Antibody variants against a TIGR01244 family phosphatase

The target is a TIGR01244 family phosphatase from Alphaproteobacteria, possibly a single domain of the full protein. The site is a patch formed by two helical stretches and the loop residues beside them, and the binder is an antibody Fv.

Target sequence: MNIRQISDAYSVSPQISVEDVAAIKAAGFKSVICNRPDNEDPGQPSAGEIKAAVEAAGLEFRWVPVISGQMTAQNVDDQAEALDALPGPVFAYCRSGTRCTNLYAAVQQSRG

Starting design: VH: QVQLQESGPGLVKPSETLSLTCTVSGFIVSLYILHWVRQAPGKGLEWLGVIFPSGSPFYNTPFTSRLTISVDTSKNQFSLKLSSVTAADTAVYYCARGFIASPFHWGQGTLVTVSS VL: EIVLTQSPDFQSVTPKEKVTITCRASQSVYKYLHWYQQKPDQSPKLLIKHATESVSGIPSRFSGSGSGTDFTLTINSLEAEDAATYYCQQEYILFWTFGQGTKLEIK

Here is the predicted structure of the unmutated complex.
């Protein structure tokens, strides 16, 4: 698991497994956002599987899937809403962490 | 005050590479989403591409093989390179900062003519 | 790719008239459509954001309506300075697209 901190409130990662959730909690994160659609790669854990593990660990979860290379304004608004509603710090993941990073930048810039 | 200014050669020969720089003031390029747009004489606006703070560029489909957008953080600039140009690439080129609902900031534009 | 089709391409208009320009998107862009004004040798100037929202410094005679696929820019009492080309632009998908433009000329 390779965490990259973007701000005090937001960190990104490549795809995680259910086994990573304990470490995410231990690192002090309160919420997880998945920015990856299901079924991008063989063997990819579904967002639903990760959600179940995250919530079982007592953390909150949101799924805001972004199709690679096809970020939309709705994705930005949904991510902004999630960031406003979720307790921080937030751990976001996609395939490589790049979509999560770009989406955060878009949210910050959309707010002025 | 946010300002953007395009610069580069006004004349480029066919088959060569068009190279432009956007110099900015009032913000740090590596923190913002930045675009290039062009407009051929007498024609409409055409989006070329964008670069994110992560360094991730995204290009309009017709340009994916010829276009490079990059950032130079040490000079607080971002740039466009368009290879293998033809007369069809003659246009006013604009750099811009903005994304969804934020105040959009456009450069003044710079005309690049592709001619023998 | 989201295609934006404006109507009309060109209109010759008289001061004080109400002018409408339409923009139709090939798929829903929800409210993420903007209108720009461009005068000769100038960069585009934002008039209306998010289909209907006013922009500071823009005269109140400019208004926008619509959502989804059908959008309208209205100039309620045309002034001579409004002679320009008008563009719609979608910002729903990262790959911006612009309408082909509507040129307004004064009779």
């Amino acid at each position: 698991m390779n965490i990259r901190q973007i701000s005090d409130a937001y960190s990104v990662s490549p795809q995680i497994s259910v086994e990573d959730v304990a470490a995410i909690k231990a690192a002090g994160f309160k919420s997880v956002i998945c920015n990856r659609p299901d079924n991008e790669d063989p063997g990819q854990p579904s967002a639903g599987e990760i959600k179940a593990a995250v919530e079982a660990a007592g953390l909150e979860f949101r799924w805001v899937p972004v199709i690679s290379g096809q970020m939309t304004a709705q994705n930005v608004d949904d991510q902004a809403e999630a960031l406003d509603a979720l307790p921080g710090p937030v751990f976001a993941y996609c395939r490589s962490g790049t979509r999560c990073t770009n989406l955060y930048a878009a949210v910050q810039q959309s707010r002025g | 005050q946010v300002q953007l200014q395009e610069s580069g050669p006004g004349l480029v020969k066919p088959s060569e590479t068009l190279s432009l720089t956007c110099t900015v003031s009032g913000f740090i390029v590596s923190l913002y989403i930045l675009h290039w747009v062009r407009q051929a004489p007498g024609k409409g606006l055409e989006w070329l591409g964008v670069i994110f703070p992560s360094g991730s560029p995204f290009y309009n489909t017709p340009f994916t093989s010829r276009l490079t957008i990059s950032v130079d953080t040490s000079k607080n600039q971002f740039s466009l390179k368009l290879s293998s140009v033809t007369a069809a690439d003659t246009a006013v080129y604009y750099c811009a900062r903005g994304f969804i609902a934020s105040p959009f900031h456009w450069g003044q534009g710079t005309l690049v003519t592709v001619s023998s | 790719e989201i295609v934006l089709t404006q109507s009309p391409d060109f209109q010759s208009v008289t001061p004080k008239e109400k002018v409408t320009i339409t923009c139709r998107a090939s798929q829903s862009v929800y409210k993420y459509l903007h209108w720009y004004q461009q005068k000769p040798d100038q960069s585009p100037k934002l008039l209306i954001k998010h289909a209907t929202e006013s922009v500071s410094g823009i005269p109140s005679r400019f208004s926008g309506s619509g959502s989804g696929t059908d959008f309208t820019l209205t100039i309620n009492s045309l002034e001579a300075e409004d002679a320009a080309t008008y563009y719609c632009q979608q910002e729903y998908i990262l790959f911006w697209t612009f309408g082909q433009g509507t040129k307004l000329e004064i009779k």

Every structure and every verdict on binding here is computed, not measured. Numbering runs sequentially along each chain rather than by an antibody scheme. Binder residues are marked heavy or light, and all others belong to the target, whose site lies within Gly69 to Asp77 and Thr98 to Gly112. Each variant is built from and compared with the working design, the best so far, which at first is the starting design.

Light Y32W + Y92L gives a large predicted loss. Light Tyr32, in CDR-L1, lies against Ala73 and Asp77 and hydrogen bonds to the latter. Light Tyr92, in CDR-L3, rests on Thr72 and pairs its backbone with that of Ala73. The variant cannot be placed reliably on the target, so there are no new contacts to read, and this comparison cannot divide the blame.

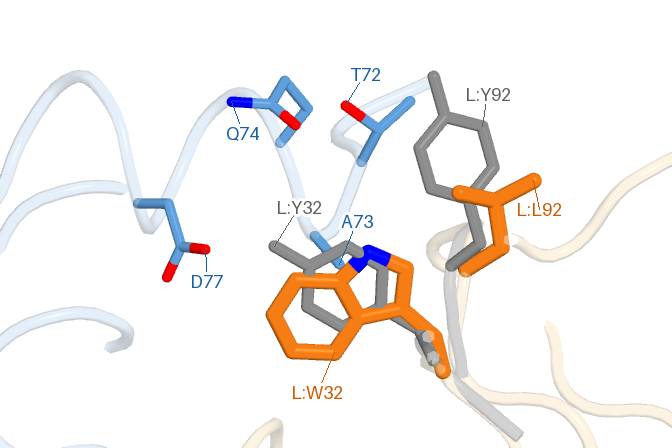
Light Y32W + Y92L, with old side chains in gray, new ones in orange, and target Thr72, Ala73, Gln74 and Asp77 in blue. Each close-up shows one of several predicted models, with close polar atoms joined by dashes; the discussion ignores those that don't recur across predictions.

Heavy S54N ranks worse. The serine, in CDR-H2, hydrogen bonds to Asn102; asparagine does so too and also touches Thr101. The contacts do not explain the loss, a reminder that touching more of the target need not help.

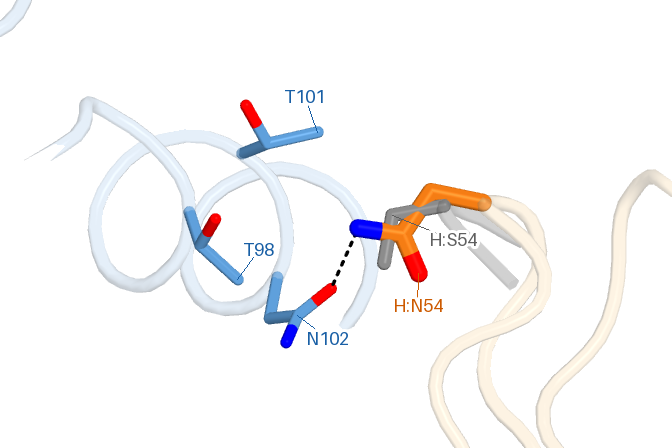
Heavy S54N beside target Thr98, Thr101 and Asn102.

With heavy S102G + light Y32F, predicted affinity is far lower. Heavy Ser102, in CDR-H3, only grazes Gln109, Ser110 and Gly112, while light Tyr32 bonds to Asp77. Phenylalanine lacks the hydroxyl for that bond, and glycine may loosen the heavy loop. Either could matter, but the modelled complex is too uncertain to tell.

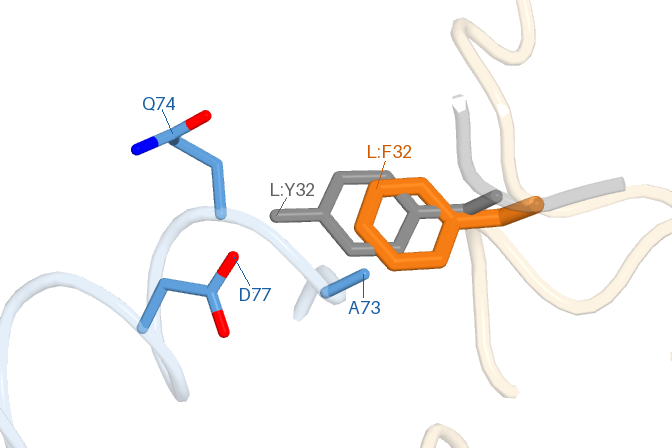
Light Y32F near target Ala73, Gln74 and Asp77.

Light Y32W alone brings a predicted loss. Tryptophan still covers Ala73 and Asp77 but makes no hydrogen bond, which suggests that a ring does only part of the tyrosine's job. The loss is milder than with light Y32W + Y92L, so light Y92L appears to add harm in that pairing.

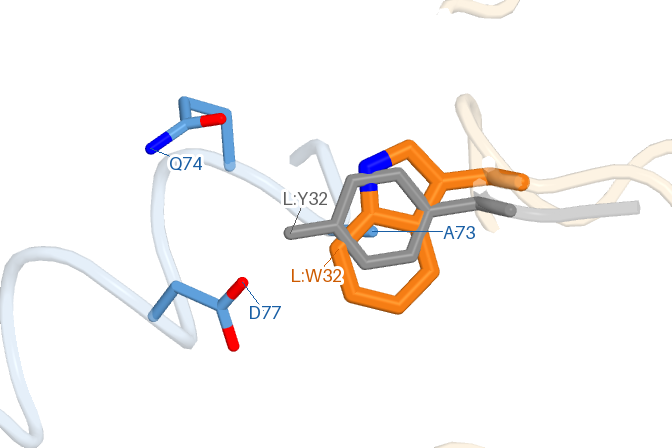
Light Y32W with target Ala73, Gln74 and Asp77.

Heavy F99W leaves the ranking about the same. In CDR-H3, the phenylalanine sits against the nonpolar Val76 and Ala106. The larger tryptophan keeps both and reaches Met71, Gln109 and Ser110, yet the extra coverage brings no clear benefit, and the working design stays as it is.

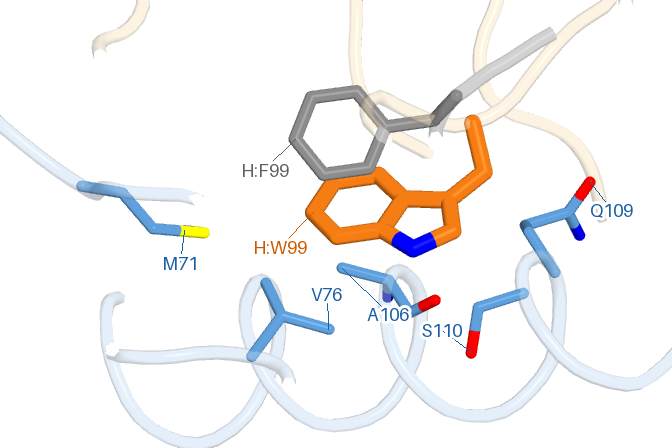
Heavy F99W among target Met71, Val76, Ala106, Gln109 and Ser110.

Heavy F99P lowers predicted affinity. Proline gives up the contacts with Val76 and Ala106 and forms no lasting replacement. It probably leaves this hydrophobic patch uncovered, and it may also constrain the loop.

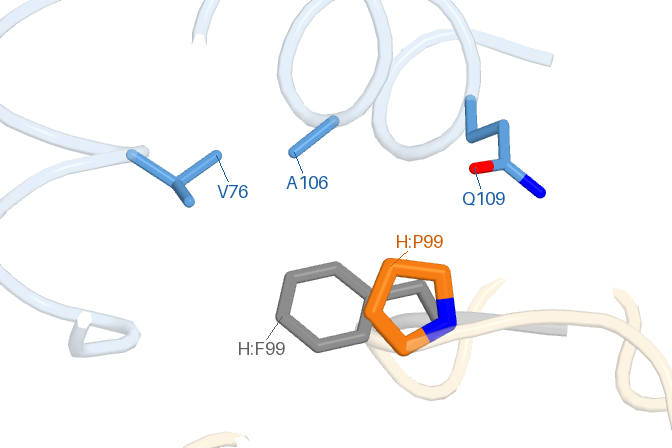
Heavy F99P near target Val76, Ala106 and Gln109.

Heavy I33T ranks far worse. The isoleucine, in CDR-H1, nestles against Ala106 and Gln109 while its backbone hydrogen bonds to Gln109. No dependable arrangement emerges with threonine. Both residues branch at the beta carbon, but threonine is smaller and polar, so lost hydrophobic packing is a plausible cause.

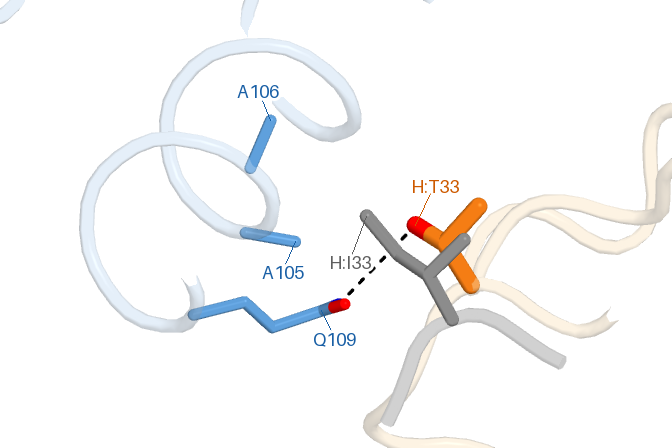
Heavy I33T beside target Ala105, Ala106 and Gln109.

Heavy P103S yields a predicted gain and becomes the working design. The CDR-H3 proline has no persistent contact, whereas serine hydrogen bonds to the backbone of Gln109. Other contacts shift too: heavy Ile33 picks up Ala105, heavy Phe99 picks up Gln109, and heavy Ile100 leaves Ala73 and Val76 for Ser110. Light Leu94 loses its backbone bond with Met71. The gain could come from the new bond or from letting the loop settle without a rigid proline.

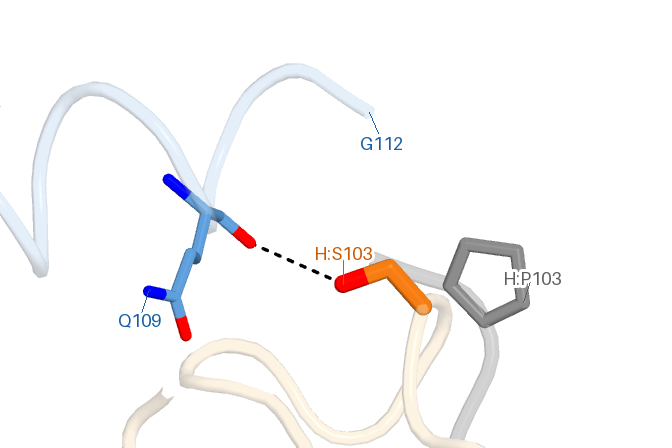
Heavy P103S with target Gln109 and Gly112.

For heavy I33Y, the result is a large predicted loss. Heavy Ile33 now fits against Ala105, Ala106 and Gln109, and the tyrosine variant has no trustworthy placement. Small alanines let a partner come close to the helix, where a long ring may not fit. Taken with threonine, this suggests a need for a medium-sized nonpolar side chain.

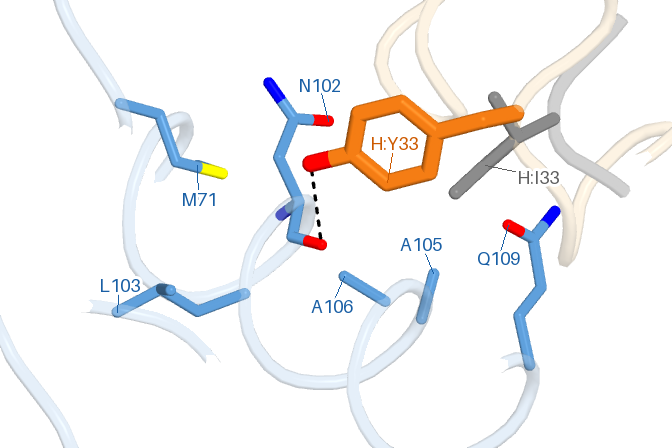
Heavy I33Y among target Met71, Asn102, Leu103, Ala105, Ala106 and Gln109.

Heavy F99W, now made alongside heavy Ser103, ranks better and is carried forward. Both rings contact Met71, Val76, Ala106 and Gln109, so new partners do not account for the difference. Tryptophan may fill the space more fully once CDR-H3 has shifted. The same mutation is neutral in the starting design, showing that its value depends on its neighbours.

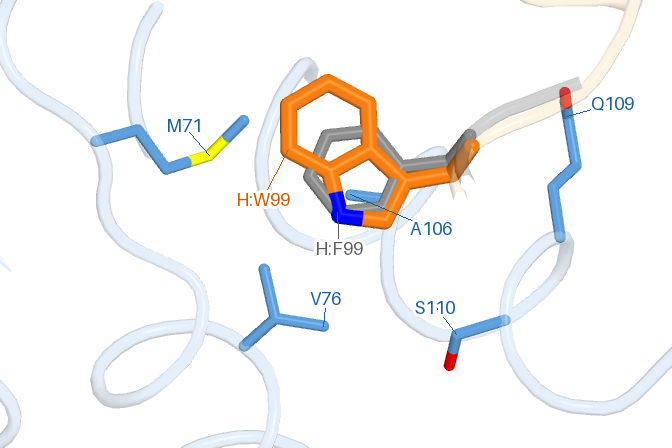
Heavy F99W beside target Met71, Val76, Ala106, Gln109 and Ser110.

Heavy P57T + I100G has higher predicted affinity, and both mutations enter the working design. Neither proline nor threonine at heavy position 57, in CDR-H2, holds a steady contact, and glycine gives up the isoleucine's contact with Ser110. The additions lie elsewhere: heavy Ser56 bonds to Asn102, and heavy Ser103 bonds to the backbones of Ser110 and Gly112, although heavy Ser54 loses a contact with Thr101. More flexible loops may seat better, but neither mutation can be credited alone.

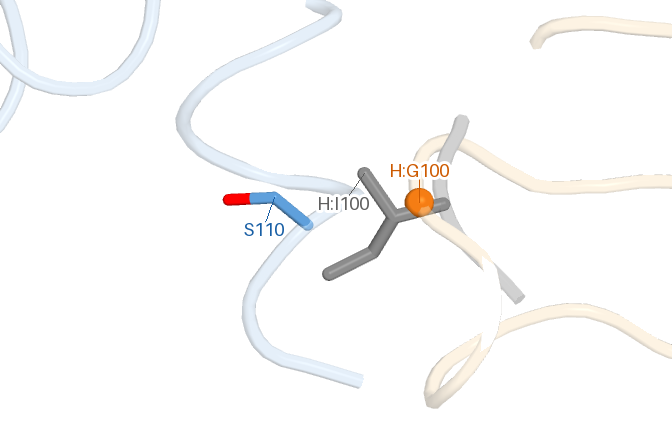
Heavy I100G near target Ser110.

Heavy S56G + light Y92F ranks worse. Glycine removes the CDR-H2 serine's bond to Asn102. Phenylalanine preserves both the packing on Thr72 and the backbone bond with Ala73. The lost serine bond is therefore the likelier cause, though the two mutations are not tested apart.

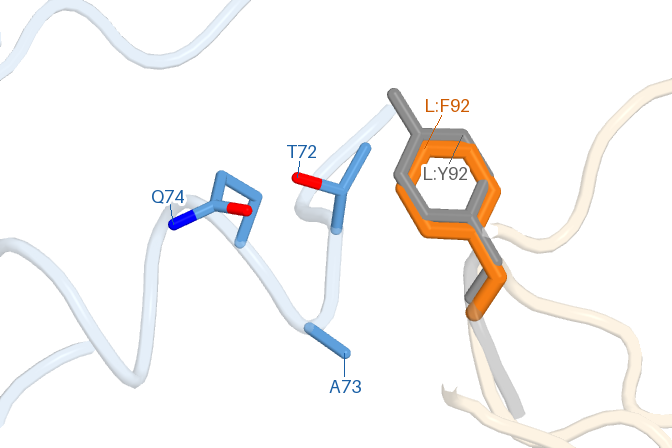
Light Y92F with target Thr72, Ala73 and Gln74.

After light I93T, predicted affinity is essentially unchanged, and the mutation is not kept. The CDR-L3 isoleucine leans on Gln70 and Thr72, while threonine merely brushes Met71. Heavy Ser103 also loses its bond to Ser110. These particular contacts seem to contribute little.

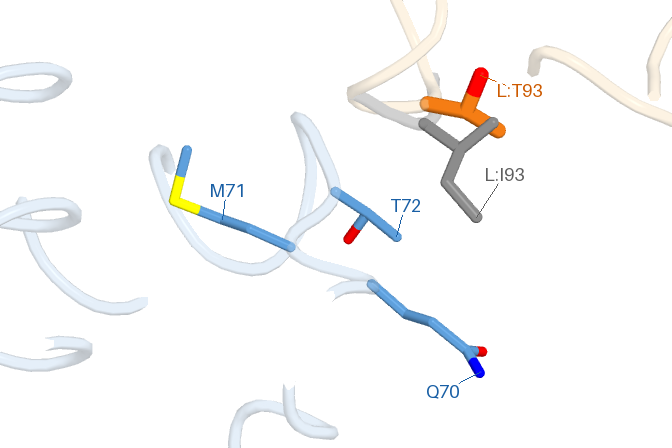
Light I93T beside target Gln70, Met71 and Thr72.

Heavy L31D ranks about level with the working design, which retains leucine. Both residues hydrogen bond to Gln109 through the CDR-H1 backbone. That bond does not use the side chain, which probably explains why a swap from nonpolar to charged is tolerated.

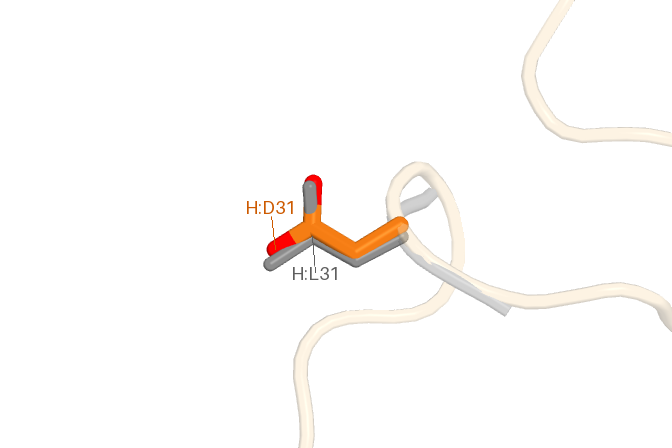
Heavy L31D, with no target residue close enough to be drawn.

Light Y32R produces a predicted loss. In the working design, the tyrosine lies across Ala73, Gln74 and Asp77 and hydrogen bonds to the last two. Arginine keeps Ala73 and forms a salt bridge with Asp77, but loses Gln74. Farther away, heavy Trp99 loses Gln109 and heavy Ser103 loses its bonds to Ser110 and Gly112, while heavy Ser54 gains Thr101 and heavy Ser102 bonds to the Ser110 backbone. Pairing the charge apparently cannot replace the fit of a hydroxyl-bearing ring.

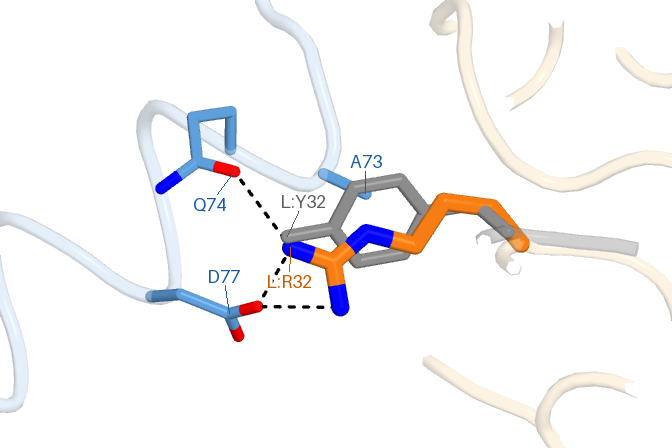
Light Y32R near target Ala73, Gln74 and Asp77.

With light Y32L, predicted affinity is much lower. Leucine touches only Ala73, and heavy Ser103 again loses its bonds to Ser110 and Gly112. The single mutations here suggest a pattern: tryptophan keeps a ring, arginine keeps a polar link to Asp77, and leucine, keeping neither, costs the most.

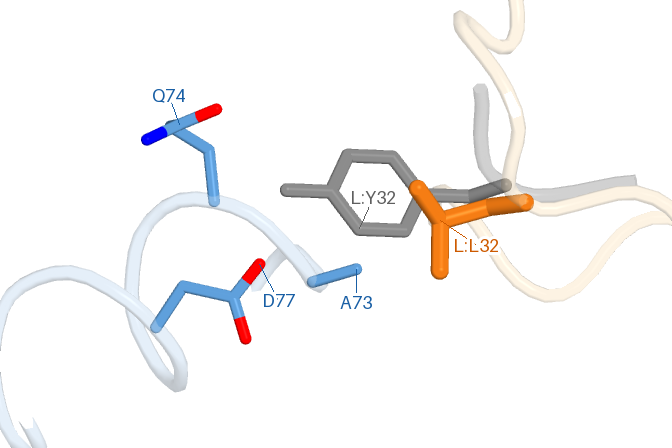
Light Y32L beside target Ala73, Gln74 and Asp77.

Heavy S103G makes no appreciable difference to the ranking, so serine stays. Serine rests on Ser110 and bonds to the backbones of Gln109, Ser110 and Gly112, whereas glycine only skims them. Since those bonds can go at little cost, the predicted gain from heavy P103S may owe more to removing proline than to adding a hydroxyl.

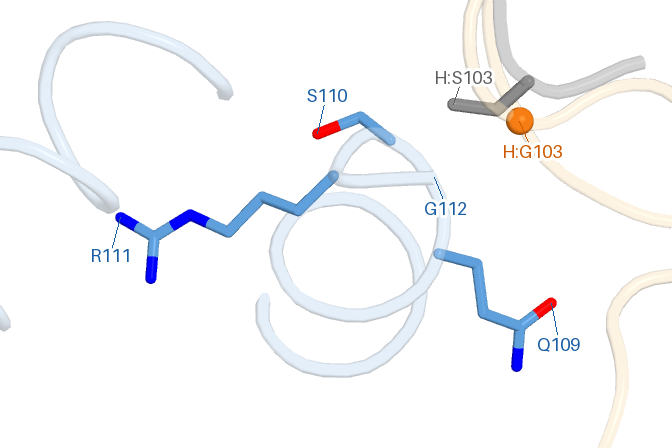
Heavy S103G with target Gln109, Ser110, Arg111 and Gly112.

The best design overall carries heavy P57T + F99W + I100G + P103S and an unchanged light chain. It ranks far better than the start, and its interface is predicted with confidence.

Final design: VH: QVQLQESGPGLVKPSETLSLTCTVSGFIVSLYILHWVRQAPGKGLEWLGVIFPSGSTFYNTPFTSRLTISVDTSKNQFSLKLSSVTAADTAVYYCARGWGASSFHWGQGTLVTVSS VL: EIVLTQSPDFQSVTPKEKVTITCRASQSVYKYLHWYQQKPDQSPKLLIKHATESVSGIPSRFSGSGSGTDFTLTINSLEAEDAATYYCQQEYILFWTFGQGTKLEIK

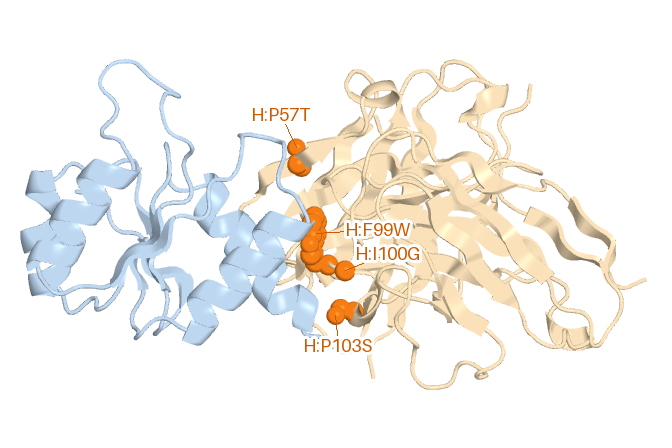
The whole final complex, with the target in pale blue, the binder in pale orange, and side chains that differ from the start as orange spheres.

Against this target, the predictions favor a nonpolar centre with hydrogen bonds around it. Heavy Ile33 supplies a medium-sized aliphatic side chain against Ala105, Ala106 and Gln109. Heavy position 99 covers Met71, Val76 and Ala106 with an aromatic ring, preferably tryptophan once heavy Pro103 is replaced. Light position 32 does best with tyrosine, which both packs and bonds at Gln74 and Asp77. Small polar serines at heavy positions 54 and 56 suit Asn102, and light Tyr92 lies on Thr72 with a backbone bond to Ala73.

The predictions also favor serine or glycine at heavy position 103, and heavy Thr57 with heavy Gly100 as a pair, while heavy position 31 and light position 93 tolerate the changes tried. They disfavor proline at heavy positions 99 and 103, a small polar or bulky aromatic residue at heavy position 33, asparagine at heavy position 54, and replacements for light Tyr32 that sacrifice its ring or its hydrogen bonds.